The target is a DUF4258 domain-containing protein from Propionibacteriales, and the sequence used may represent a single domain of it. The binder is a nanobody, numbered sequentially along its chain rather than by an antibody convention.

Target sequence: MGPAIYLGLVIADPSVVAKLHEKHTITLEQVREAIQWPAKARTAEETHPEHGWRVVAIGTAACGDTVLATLLPVPTWAGTAADTWVVLTARWVR

Starting nanobody: EVQLVESGGGVVQPGGSLRLSCVASRISVSNTVMAWYRQTPGNQRDWLATIISGGLTKYADSVKGRFTVSRDNAKNTVYLQMNSLRPEDTALYYCRDELRDYWGQGTLVTVSS

Backbone model:
Amino acid sequence: MGPAIYLGLVIADPSVVAKLHEKHTITLEQVREAIQWPAKARTAEETHPEHGWRVVAIGTAACGDTVLATLLPVPTWAGTAADTWVVLTARWVR
Amino acid sequence: EVQLVESGGGVVQPGGSLRLSCVASRISVSNTVMAWYRQTPGNQRDWLATIISGGLTKYADSVKGRFTVSRDNAKNTVYLQMNSLRPEDTALYYCRDELRDYWGQGTLVTVSS
């Protein structure tokens, strides 16, 4: 098991937020509840032949349901908080 | 809006080398996650390499040890150094800004005896 990946701040582009709501009935706040520190998400690096390198996180939202999210790191030196991650997709795991 | 322009493609013999360039505008290549992909006719694009803002690099198994991704922040350019080229490396090569989902137009590499 490699070192834990720290999800300090989880953000998403507005178009992604809209898509999460429309297609998966999930809000960015629910994703944050499940995977953003201090939540205890499990993380892994994954590679996909068509989509490349990503980090996957799985955690539990306040409602008790499980969220699976796919993320990329955002550079921190450009004024973003340390350990900032952008959500690419997220869904409930039922 | 982001523009990504690839160059450096061409015809090379097996075992040869090429260096591809991806020049970006309206973003800093150091402020994003940049990647290289390739596509052959009739197939989906295949991921090759990723370089993260801190300089960390990731590679597909098919190119590990042969290809090297790097970055020159002063020229706002990402490179793909391709060594030990094989005929199966013949493809259209794209760079991509992974955070904003922008693609370049591609540069053609042909590996042929």

The target site comprises strand residues such as E45, W53, L72, P73, V86 and L88, helical residues including V16 and K19, and loop residues including D13, E50, V74 and P75. All structures here are models, and every binding outcome is predicted from them rather than measured. Each trial modifies the incumbent, the best design up to that point.

## Trial 1: V29I

Binder V29, in CDR1, has no stable contact with the target. The V29I change seems to do nothing to predicted binding and is not kept. Isoleucine likewise stays clear of the target.

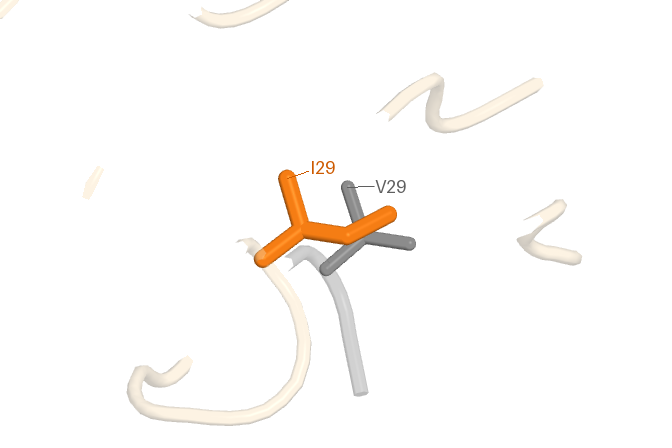
V29I, with no target residue near enough to draw; close-ups show old side chains in gray, new ones in orange and target residues in blue. The close-ups each come from a single predicted structure, whose polar contacts are dashed; the description keeps to bonds found in a majority of the models.

## Trial 2: T50P

Binder T50, in CDR2, grazes target W53. According to the prediction, the T50P variant binds worse than the incumbent. It cannot be placed reliably on the target, possibly because proline, lacking a backbone NH, disturbs the local fold.

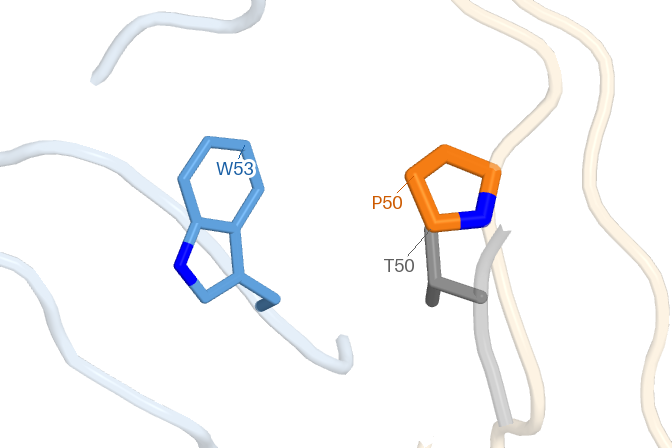
T50P beside target W53.

## Trial 3: V33S

Binder V33, in CDR1, lightly contacts target P73. In predicted binding, the V33S variant is impaired. Its placement is uncertain, but a small polar side chain may be a poor match for this nonpolar patch.

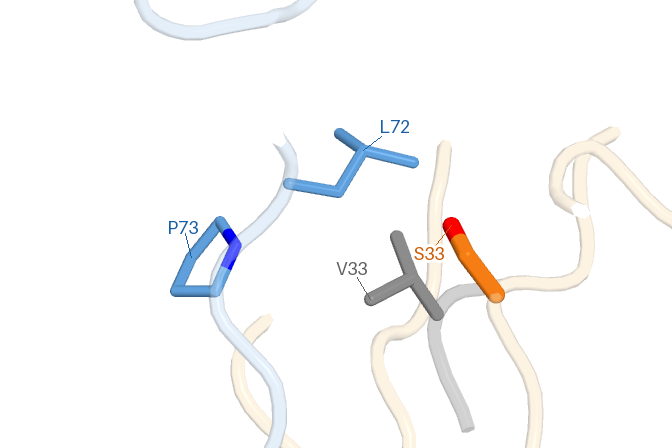
V33S with target L72 and P73.

## Trial 4: L99Q+D101E

In CDR3, binder L99 rests against target L72 and V74, while D101 has no stable partner. The L99Q+D101E change seems to help predicted binding, and the variant becomes the incumbent.

The nanobody shifts: Q99 lies against target V86, E101 forms a salt bridge with target K19, and binder S53 trades packing against target P75 for a hydrogen bond to its backbone. Glutamate's extra reach may matter, but neither substitution can be credited separately.

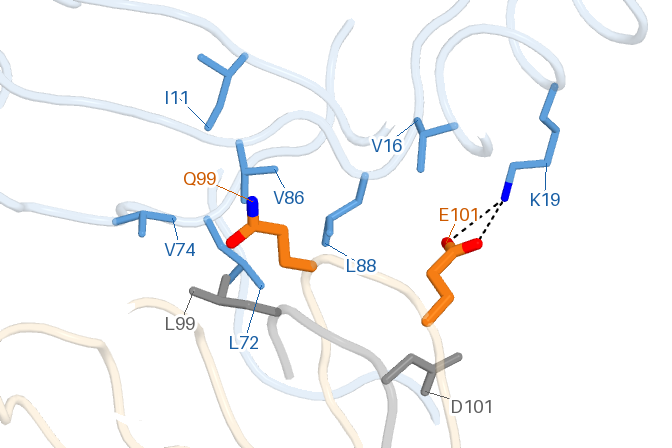
L99Q+D101E among target V16, K19, L72, V74, V86 and L88.

## Trial 5: T32S

Binder T32, in CDR1, brushes target V74. The T32S variant is predicted to bind worse than the incumbent. Serine loses that contact, and the salt bridge between binder K58 and target E45 also disappears, perhaps through a small repositioning.

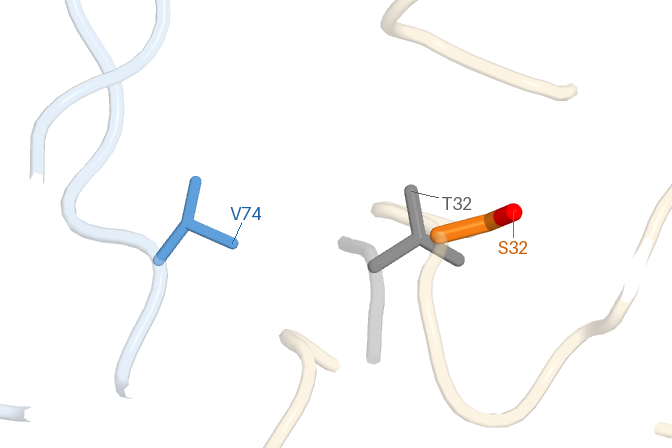
T32S near target V74.

## Trial 6: E101Q

Binder E101 is paired with the positive charge of target K19. Predicted binding is improved in the E101Q variant, which is carried forward.

In place of the salt bridge, Q101 hydrogen-bonds to the backbone of target L88, while binder S53 reverts from hydrogen bonding to packing at target P75. Glutamine keeps glutamate's length but can donate hydrogen bonds, which may be worth more here than charge.

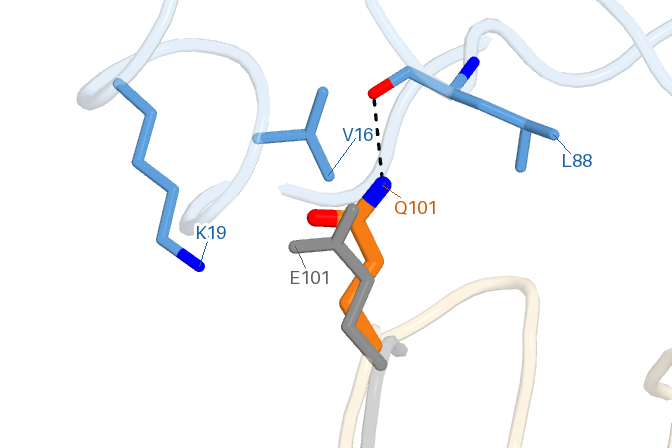
E101Q with target V16, K19 and L88.

## Trial 7: S30R+T32I

Binder S30 and T32, both in CDR1, only skim target P75. The S30R+T32I change seems to hurt predicted binding. The larger residues still only skim P75, so the contacts neither explain the decline nor assign it to one substitution.

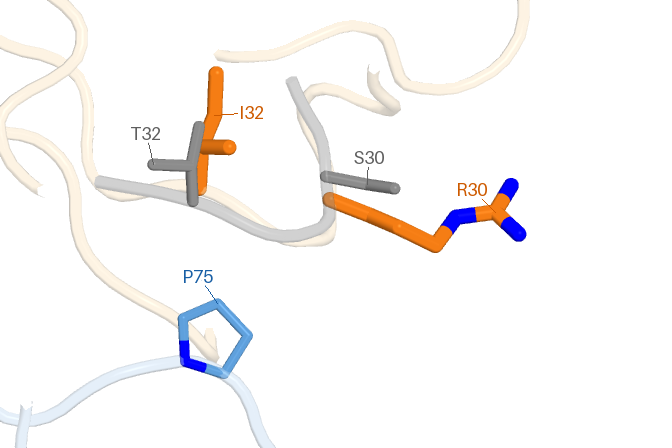
S30R+T32I near target P75.

## Trial 8: V33N+I52L

Binder V33 lies against target L72, and I52, in CDR2, against target W53. According to the prediction, the V33N+I52L variant binds far worse than the incumbent. No dependable binding arrangement emerges. A polar residue at position 33 may again be unsuitable, although leucine's different branching could also contribute.

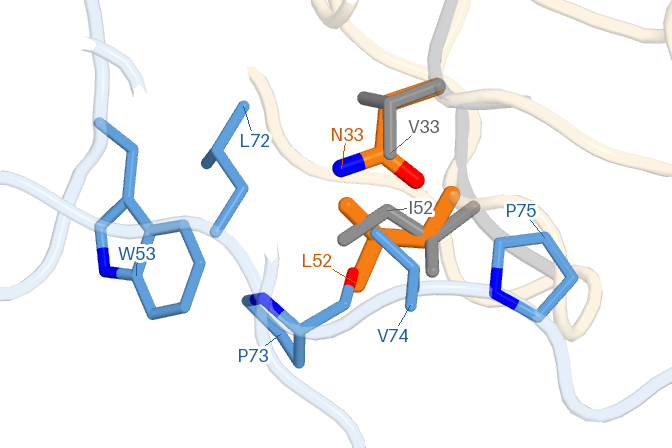
V33N+I52L laid onto the earlier design's pose, with target W53, L72, P73, V74 and P75.

## Trial 9: R100T

Binder R100, in CDR3, sits against target D13. In predicted binding, the R100T variant is essentially unchanged, and arginine stays. Threonine preserves the contact, suggesting that a positive charge is dispensable even beside this acidic residue.

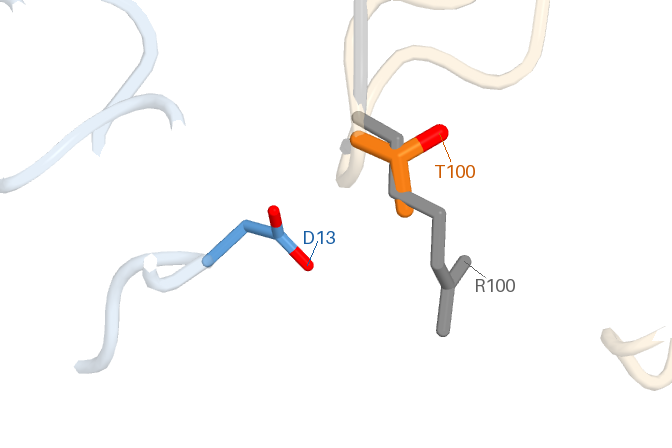
R100T beside target D13.

## Trial 10: S30H

Binder S30 makes only glancing contact with target P75. The S30H change seems to make little difference to predicted binding and is set aside. Histidine's contact is equally marginal, as expected at the rim of an interface.

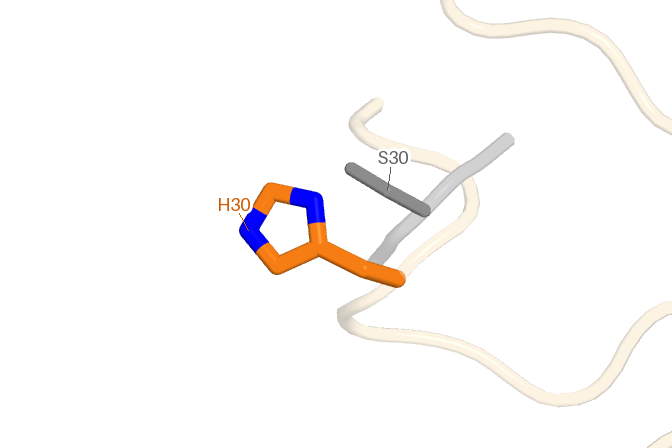
S30H, with no target residue near enough to draw.

## Trial 11: Q101W

Binder Q101 hydrogen-bonds to the backbone of target L88. The Q101W variant is predicted to bind far worse than the incumbent. The model finds no reliable placement; a rigid indole is probably too bulky to reproduce the slender amide's interaction.

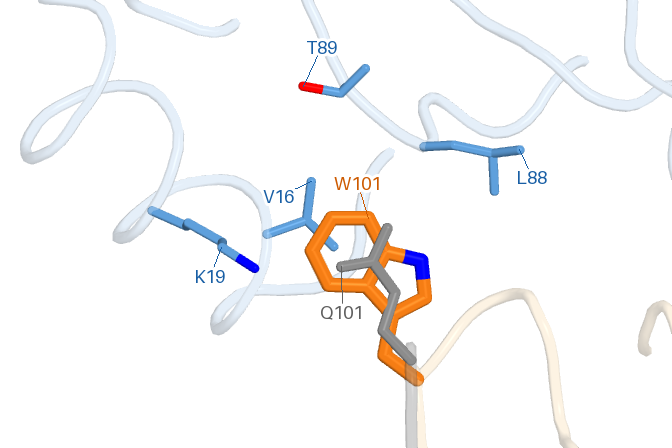
Q101W among target V16, K19, L88 and T89.

## Trial 12: S53L

Binder S53, in CDR2, rests against target P75. Predicted binding is impaired in the S53L variant. Leucine still meets P75, so the contacts leave the cause unclear, though it gives up the small hydroxyl group available for hydrogen bonding.

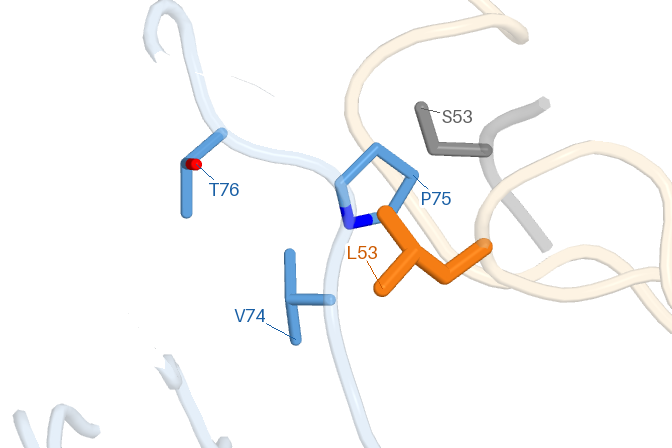
S53L with target V74, P75 and T76.

## Trial 13: V33P

Binder V33 is in nonpolar contact with target L72. The V33P change seems to help predicted binding, and the variant replaces the incumbent.

Proline reaches both L72 and V74 of the target, and binder S53 again exchanges packing for a hydrogen bond to the P75 backbone. The compact nonpolar ring plausibly suits this patch better than serine or asparagine, and may also stiffen CDR1.

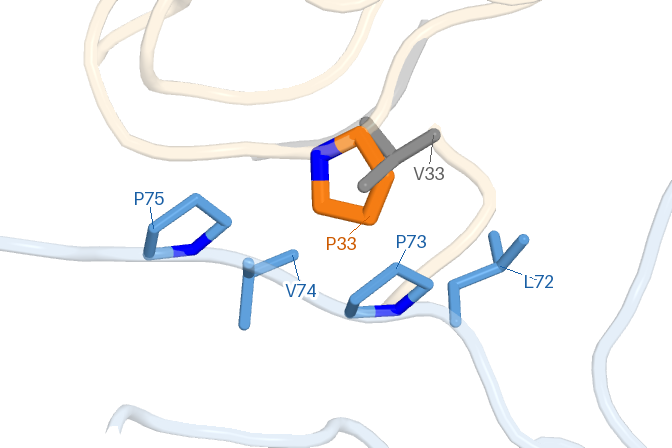
V33P with target L72, P73, V74 and P75.

## Trial 14: E98H+Q99L

In CDR3, binder E98 lies against target L72 and Q99 against target V86. According to the prediction, the E98H+Q99L variant binds far worse than the incumbent. Its position on the target is unresolved. Leucine, the original residue at 99, may not suit the shifted arrangement, but histidine could equally be responsible.

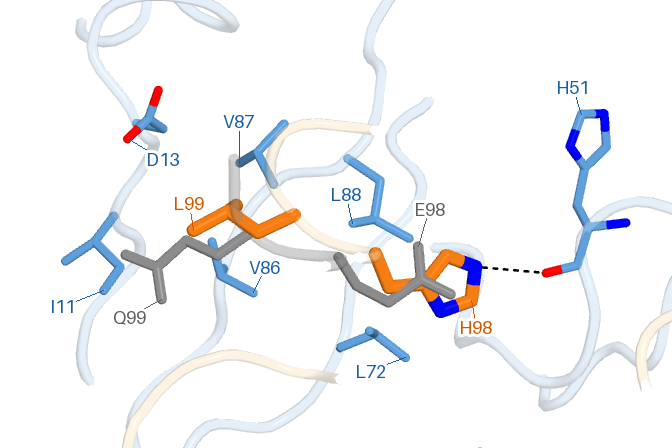
E98H+Q99L among target I11, D13, H51, L72, V86 and L88.

## Trial 15: K58A

Binder K58, in CDR2, leans on target W53. In predicted binding, the K58A variant is severely impaired.

Alanine still contacts W53, but hydrogen bonds are lost from binder Y37 to the target H51 backbone and from binder S53 to target P75, where packing remains. Lysine's long side chain may therefore help hold the wider interface in register.

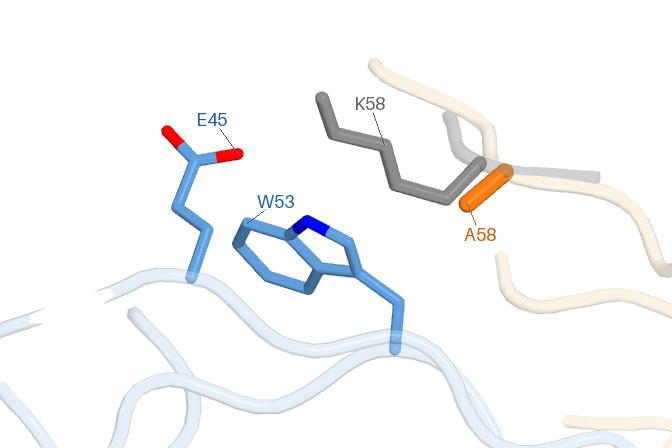
K58A with target E45 and W53.

## Trial 16: V29I+T32S

Neither binder V29 nor T32 holds a stable target contact in the incumbent. The V29I+T32S change seems to help predicted binding, and both substitutions are kept.

I29 remains away from the target, S32 grazes target P75, and binder P33 gains contact with target V86, although binder S53 loses its hydrogen bond. On earlier backgrounds V29I was neutral and T32S harmful, so the benefit may depend on their combination or on substitutions adopted since, such as V33P.

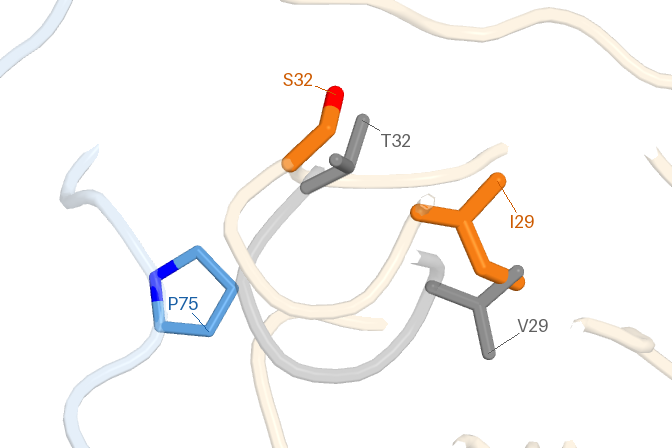
V29I+T32S near target P75.

## Trial 17: P33Y

Binder P33 nestles against target L72 and V86. The P33Y variant is predicted to bind far worse than the incumbent. It yields no trustworthy complex, probably because tyrosine overfills a space suited to proline or valine.

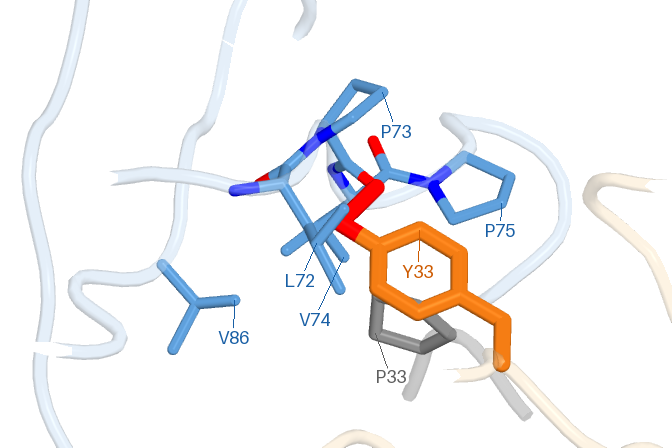
P33Y among target L72, P73, V74, P75 and V86.

## The resulting design

The best design is that of trial 16, which differs from the start by V29I+T32S+V33P+L99Q+D101Q. It is predicted to bind far better than the starting nanobody, with a confidently modelled interface.

Final nanobody: EVQLVESGGGVVQPGGSLRLSCVASRISISNSPMAWYRQTPGNQRDWLATIISGGLTKYADSVKGRFTVSRDNAKNTVYLQMNSLRPEDTALYYCRDEQRQYWGQGTLVTVSS

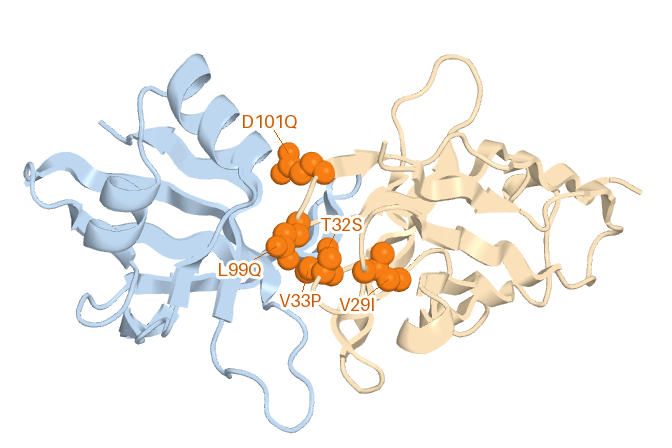
The final complex, with the target pale blue, the binder pale orange and side chains that differ from the start as orange spheres.

## What the target favors

The predictions favor a compact nonpolar residue at binder position 33, best of all proline, against target L72 and V86. At position 101 they favor glutamine, which in the final model contacts target V16 and hydrogen-bonds to K19 and the L88 backbone. They also favor keeping lysine at 58 against target W53, serine at 53 and threonine at 50.

Binder I52 meets target P73 and P75, while E98 and Q99 meet L72 and V86, respectively; these positions changed only in pairs, so their individual requirements are uncertain. The framework supplies contacts present in both the starting and final models, but never varied: binder Y37 hydrogen-bonds to the target H51 backbone, Q44 to E50, and W47 covers T47, G52 and W53 while its backbone bonds to that of P49.

Binder positions 30 and 100 tolerate histidine and threonine, respectively, and I29 with S32 is favored only as a pair in the later background. The predictions argue against small polar or large aromatic residues at 33, tryptophan at 101, proline at 50, leucine at 53 and truncation of K58.